Scientist: The target is an Akkermansia acyl-CoA thioester hydrolase of the YbgC/YbaW family: MNENYPCMPFVRTRQVAFHDTDASGVAHFTRLLCLVEEVEHEYLRSRGLEVLSPDCGWPRVHVEVDYSSSAGLGDWLSIELSLGHVGTSSLEWKFAVFHSERPVMQGRYVVVRVGRGGKPQAISEAEKECLISGFSKEGNACK

The starting nanobody is: EVQLVESGGGLVQAGGSLRLSCVASGISIKGLTLAWYRQPPGNERDWVATIKNGKTDSADSVKGRFTVSRDNAKNTLYLQMNSLEPEDTATYYCWDFQNMIWGQGTLVTVSS

This is the structural model for those sequences.
């Protein structure tokens, strides 16, 4: 039963840099997704989990995004990341990106845990606890 | 089960007012980031207004006319719509950014 995980989002801020914008000075939507990915990696590292190694990877297998408004050069974005469904070898990440109270984009993506050779690998119960506990009010450290 | 149920839509003449309600069940709305979106006939869903960390903002097209608010005791999000225009005709949905849940929508029709 993992549908009701506590949901205190992991929040980081990023400023839209010149290299994130297209010729109009507006952040490209793919660059915004890269910012979300950076926040995901920061979360994983903060929990003592690997982002990438010969024995660990998290390739994306599904992405859904709704785009609500633009962000311009120099805008400070609030990037909110939440954990959704936790499967045997998959994680659902939920995200929302805001400029102040104005939503820029929101969505979800699913990653699959892979091990050596790129094969799907189960996420251990200890790892699941580390992932889930980082979104609780107490924020327990991983072992 | 988390659910959002909108109500308060209907037919109104231009210049009129309506208040939409979105009642949440299965979760407390206190502290959540919540929004109203609308889908005009034959078009995509557009952002209308958000309440986040006790602050609000709205799309330029409705700024000054629409106000989002919440009543935590009633577990309800509101959208006060004033000075309605025919271009405001749409199905209005509430959205929960944390749970990624849409309501079923309530139709607002503004006649000229």
């Amino acid at each position: 039963m993992n549908e009701n995980y506590p949901c205190m989002p992991f929040v980081r801020t990023r400023q839209v840099a010149f290299h994130d914008t297209d010729a109009s000075g507006v952040a490209h939507f793919t660059r915004l997704l890269c910012l979300v990915e950076e926040v995901e990696h920061e979360y994983l590292r903060s929990r003592g989990l690997e982002v990438l190694s010969p024995d660990c990877g998290w390739p994306r297998v599904h992405v859904e995004v709704d785009y609500s408004s633009s962000a311009g050069l120099g805008d400070w974005l609030s990037i909110e990341l939440s954990l959704g469904h936790v499967g045997t070898s998959s994680l659902e990440w939920k995200f929302a990106v805001f400029h102040s109270e104005r939503p820029v984009m929101q969505g979800r993506y699913v990653v699959v845990r892979v091990g050596r050779g790129g094969k799907p690998q189960a996420i251990s119960e200890a790892e699941k606890e580390c992932l889930i506990s980082g979104f609780s009010k107490e924020g327990n450290a991983c072992k | 089960e988390v659910q959002l149920v909108e109500s308060g839509g209907g037919l109104v003449q231009a210049g009129g007012s309506l208040r939409l309600s979105c009642v949440a069940s299965g979760i407390s709305i206190k502290g959540l980031t919540l929004a109203w979106y609308r889908q005009p006939p034959g078009n995509e869903r557009d952002w209308v207004a958000t309440i986040k960390n006790g602050k609000t903002d709205s799309a330029d097209s409705v700024k000054g006319r629409f106000t989002v608010s919440r009543d935590n005791a009633k577990n309800t999000l509101y959208l006060q719509m004033n000075s309605l225009e025919p271009e405001d005709t749409a199905t209005y949905y509430c959205w929960d950014f944390q749970n990624m849940i849409w309501g079923q929508g309530t139709l607002v029709t503004v006649s000229s």

Where do they meet?

Colleague: On a target sheet bearing E80, K94, F98, R102, P103 and Q106, bordered by loops carrying C7 and E101. Numbering is sequential along each chain, not by an antibody scheme. All structures and outcomes here are computed, with nothing measured in a lab.

Scientist: Would one anticipate weaker binding from Q98W, in the binder's CDR3?

Colleague: Yes, weaker binding is anticipated. The glutamine rests against target C7. Tryptophan spreads across P6 to P9 and hydrogen bonds to E80, while its backbone bonds to S82. Those added contacts don't explain the decline. The start remains our working design.

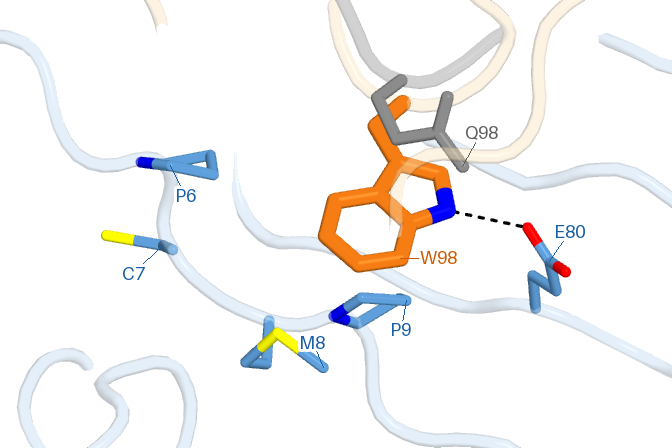
Q98W beside target P6 to P9 and E80, with the old side chain gray, the new one orange and target residues blue. Only one of the repeated predictions is pictured each time, with dashes for its possible hydrogen bonds; some don't hold up in repeat predictions, and the text doesn't count them.

Scientist: Is the binder predicted to be worse after T56D, in CDR2?

Colleague: No, about the same. Either residue only grazes target E101, probably too lightly for the added charge to matter. T56 stays.

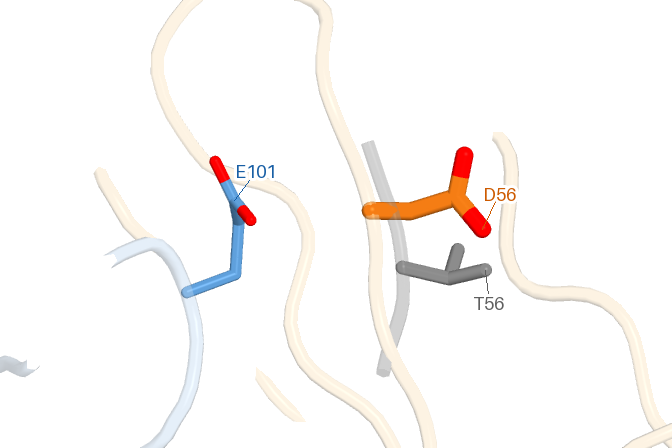
T56D near target E101.

Scientist: Were CDR2 to carry K52R, how would it fare?

Colleague: Better than the working design, by the prediction, so we keep it. Lysine forms a salt bridge with target E80 and lies against F98 and E101. Arginine bridges both glutamates, still touches F98, and hydrogen bonds to S78 and the S100 backbone. Its broad guanidinium group seems well suited to this acidic patch. Binder Q98 also gains contact with target P9 and a hydrogen bond to E80.

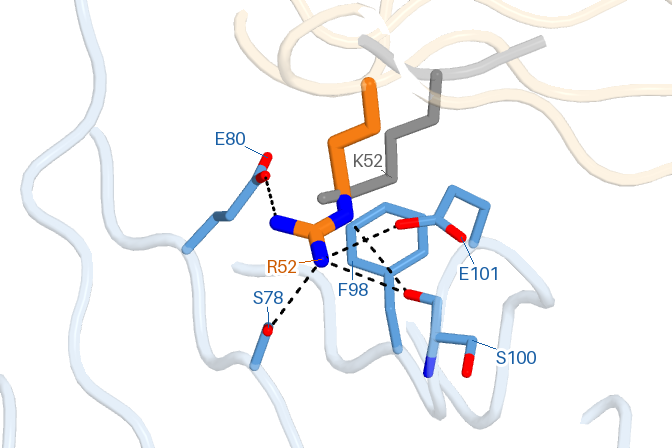
K52R among target S78, E80, F98, S100 and E101.

Scientist: Should we expect S28T, in CDR1, to weaken binding?

Colleague: No, comparable binding is expected. Neither residue touches the target consistently, and S28 stays.

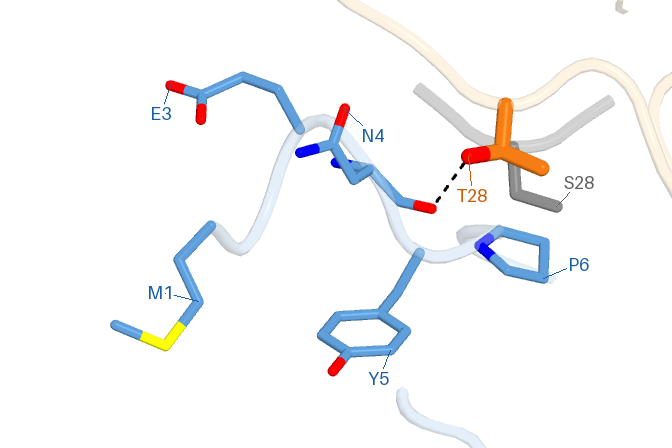
S28T with the target's N-terminal residues, including N4, Y5 and P6.

Scientist: Is W95T, in CDR3, predicted to make a poorer binder?

Colleague: Yes, it is predicted to bind worse, so W95 stays. Tryptophan lies against target Q106 and hydrogen bonds to it, whereas threonine makes no lasting contact. Binder Y37 gains a bond to target S68, but R52 loses its bridge to E101 and Q98 its bond to E80. The large ring may help seat the surrounding interface.

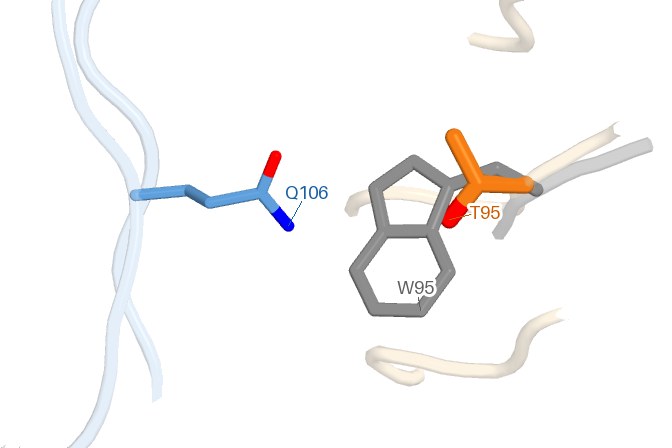
W95T near target Q106.

Scientist: How would a G26I mutant fare?

Colleague: It is expected to be on par with the working design. This CDR1 glycine has no regular partner, and isoleucine merely brushes target E3. We leave it out.

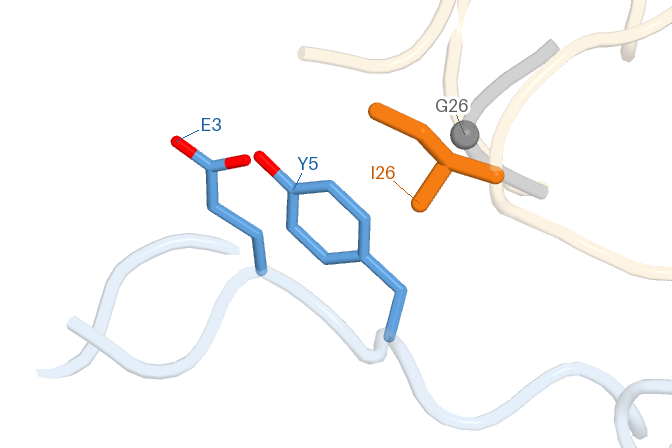
G26I near target E3 and Y5.

Scientist: Would one anticipate a loss from G31R/N99K, in CDR1 and CDR3?

Colleague: No, similar binding is anticipated. Glycine skims target M8 and P9, while arginine settles against M8. Position 99 bonds to target K94 through its backbone, which either residue can do. Neither new charge finds a salt bridge, and neither mutation is kept.

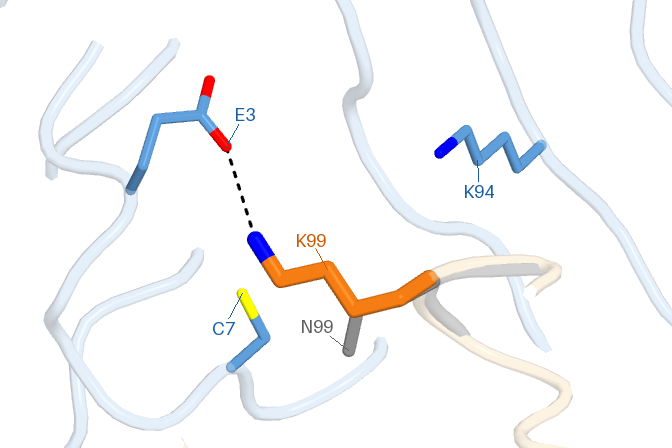
N99K with target E3, C7 and K94.

Scientist: Is the binder worse after S28T/T33V/Q98F?

Colleague: Yes, far worse in the prediction, so all are dropped. Position 28 stays clear of the target. In CDR1, valine retains threonine's contact with target F98 but has no hydroxyl to bond with E80. The new phenylalanine lies against target M8, P9 and S82, also giving up a bond to E80, and binder M100 loses contact with R108. Depriving E80 of polar partners is a plausible cause, though the mutations aren't separated.

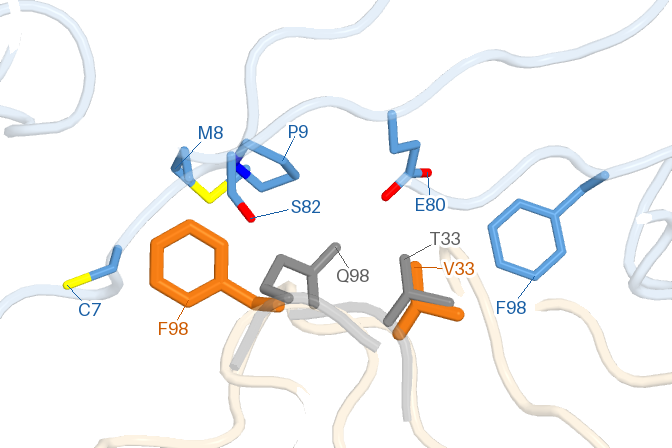
Q98F and T33V with target M8, P9, E80, S82 and F98.

Scientist: And if the binder carried G31M/Q98N/M100L?

Colleague: It is predicted to bind better, and this becomes the working design. Methionine rests on target M8, which glycine only skimmed. Asparagine preserves glutamine's P9 contact and E80 bond, and adds a backbone bond to S82. In CDR3, leucine keeps methionine's contacts with target K94 and R108 but not G107. No single mutation can take the credit. Binder W95 also lets go of Q106, so that contact appears dispensable.

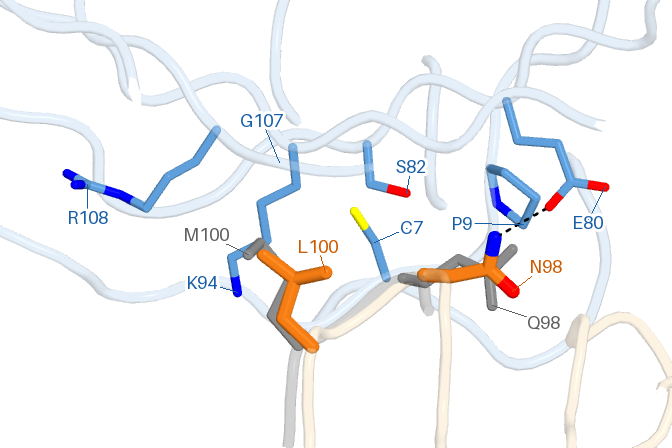
Q98N and M100L with target P9, E80, S82, K94, G107 and R108.

Scientist: Would one expect R52L to bind less well?

Colleague: Yes, much weaker binding is expected. Arginine's links to target S78, E80, F98, S100 and E101 all vanish, and leucine finds no stable partner. The binder shifts, and its T50 leaves E101. Together with the lysine comparison, this suggests the patch needs a positive hydrogen bond donor. R52 stays.

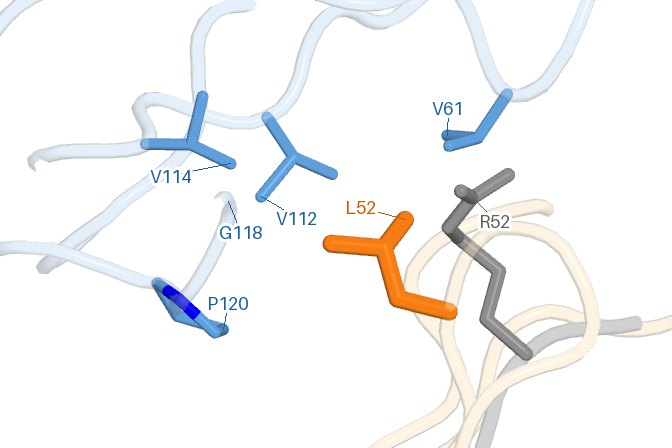
R52L, with the old binder laid onto the new pose, near target V61, V112, V114, G118 and P120.

Scientist: Is T56S expected to make it a worse binder?

Colleague: No, the prediction is about the same. Like threonine and aspartate, serine hardly reaches target E101. We retain T56.

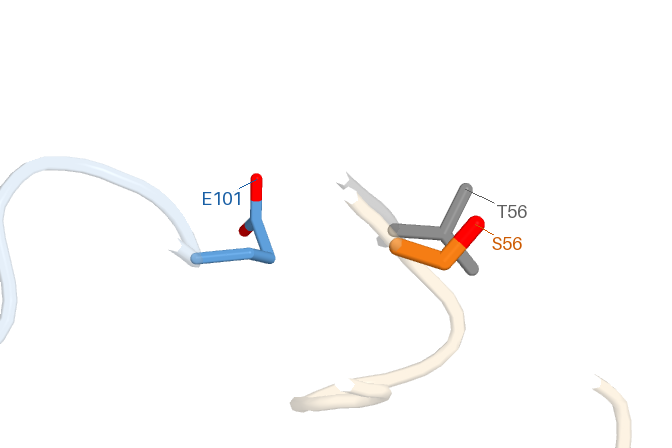
T56S near target E101.

Scientist: How would it fare with T50I/D57H, both in CDR2?

Colleague: Worse, as modelled, so neither is kept. Both original residues touch target E101, and threonine bonds to its backbone. Isoleucine instead meets F98 and P103, and histidine meets R102. The binder moves, bringing CDR1 against target N4 and P6, while T33 and N98 lose their bonds to E80 and N98 leaves P9. The new contacts apparently cannot replace the polar ones.

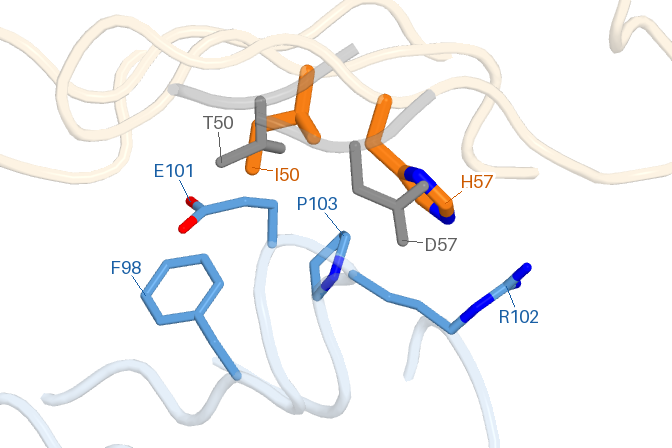
T50I and D57H with target F98, E101, R102 and P103.

Scientist: Should we anticipate weaker binding from T33L/L100M?

Colleague: Yes, far weaker binding is anticipated, and we keep neither. Threonine held target E80 and F98, and leucine touched K94 and R108, but the mutant cannot be placed reliably, so its contacts are unknown. Methionine worked at 100 earlier, which casts suspicion on T33L without isolating it.

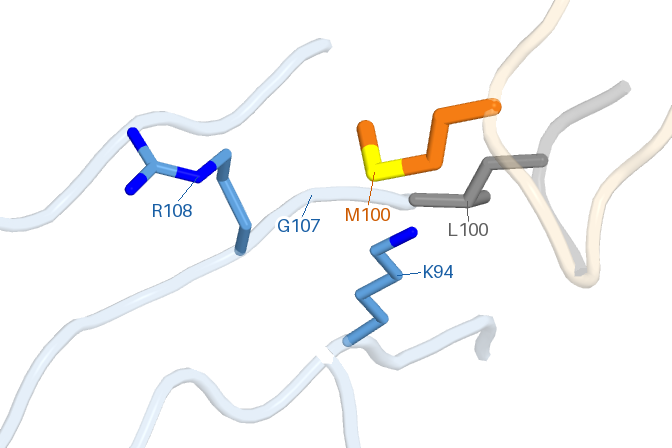
L100M with target K94, G107 and R108.

Scientist: Is the binder worse after F97M/N98Q/L100P, all in CDR3?

Colleague: Yes, it is predicted to be much worse, with no trustworthy binding position. Binder F97 had covered target A96, F98, P103 and Q106, N98 had bonded to E80 and S82, and L100 had touched K94 and R108. Glutamine was tolerated before, so losing the aromatic ring or constraining the loop with proline seems the likelier cause. All are dropped.

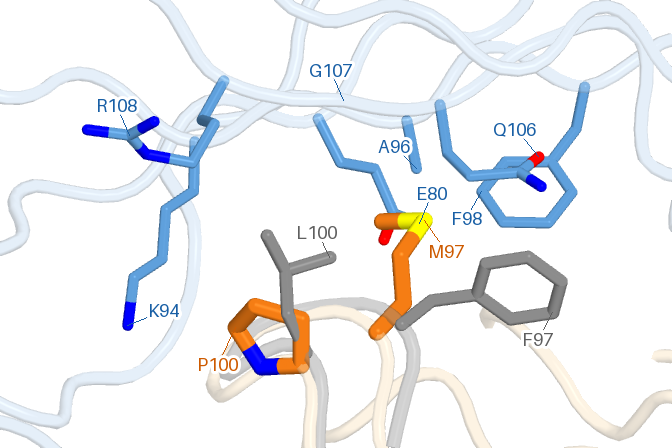
F97M and L100P, with the mutant laid onto the earlier design's pose, near target K94, A96, F98, Q106 and R108.

Scientist: Were CDR1 to carry I27L/S28T, how would it compare?

Colleague: It is predicted to do better, and we keep both. Neither residue at 27 holds the target, and T28 goes from serine's lack of contact to just brushing C7. Elsewhere, binder V2 and N99 gain contact with target Y5, while K30 approaches the similarly charged K137. S28T alone was neutral earlier, so I27L or the pair may reposition the loop, but their own contacts don't explain the gain.

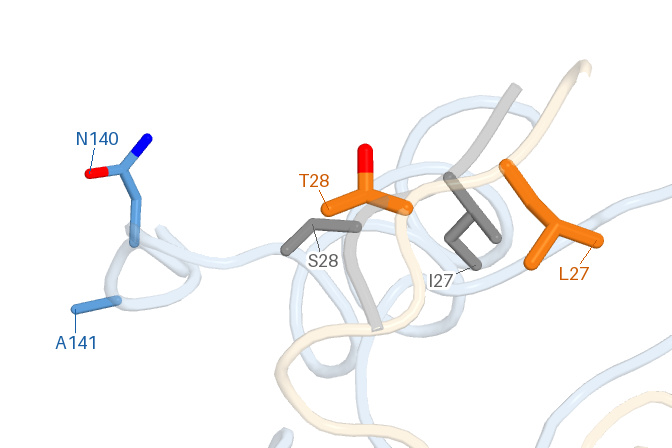
S28T and I27L with target N140 and A141.

Scientist: Which design is best overall?

Colleague: The one carrying I27L/S28T/G31M/K52R/Q98N/M100L, predicted to bind far better than the start, with a confidently modelled interface: EVQLVESGGGLVQAGGSLRLSCVASGLTIKMLTLAWYRQPPGNERDWVATIRNGKTDSADSVKGRFTVSRDNAKNTLYLQMNSLEPEDTATYYCWDFNNLIWGQGTLVTVSS

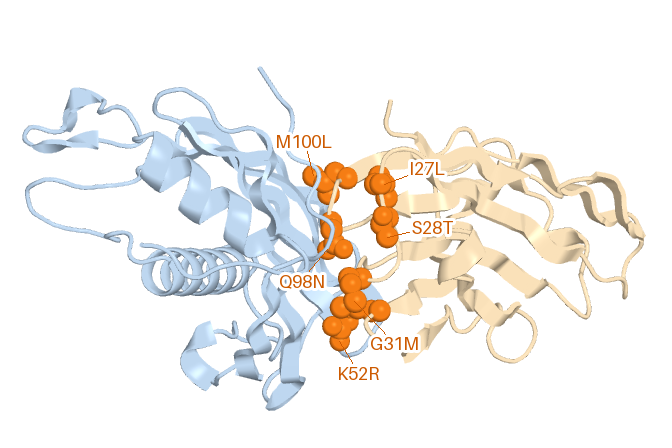
The final complex, with the target pale blue, the binder pale orange and side chains that differ from the start as orange spheres.

Scientist: What does this target want from a binder?

Colleague: The predictions favor polar partners around target E80 and E101, most clearly arginine at binder position 52. Threonines at 33 and 50 and an amide at 98 complete that network, although the threonines were only changed in combination.

Beside it, the favored design lays binder F97 over target A96, F98 and P103, W47 against R102 and P103, and L100 along K94 and R108, while D60 forms a salt bridge with R102. Tryptophan is preferred to threonine at binder 95, and positions 26 and 56 tolerate the changes tried. The predictions argue against aromatic bulk at binder 98, and against trading the polar partners of target E80 and E101 for hydrophobic side chains.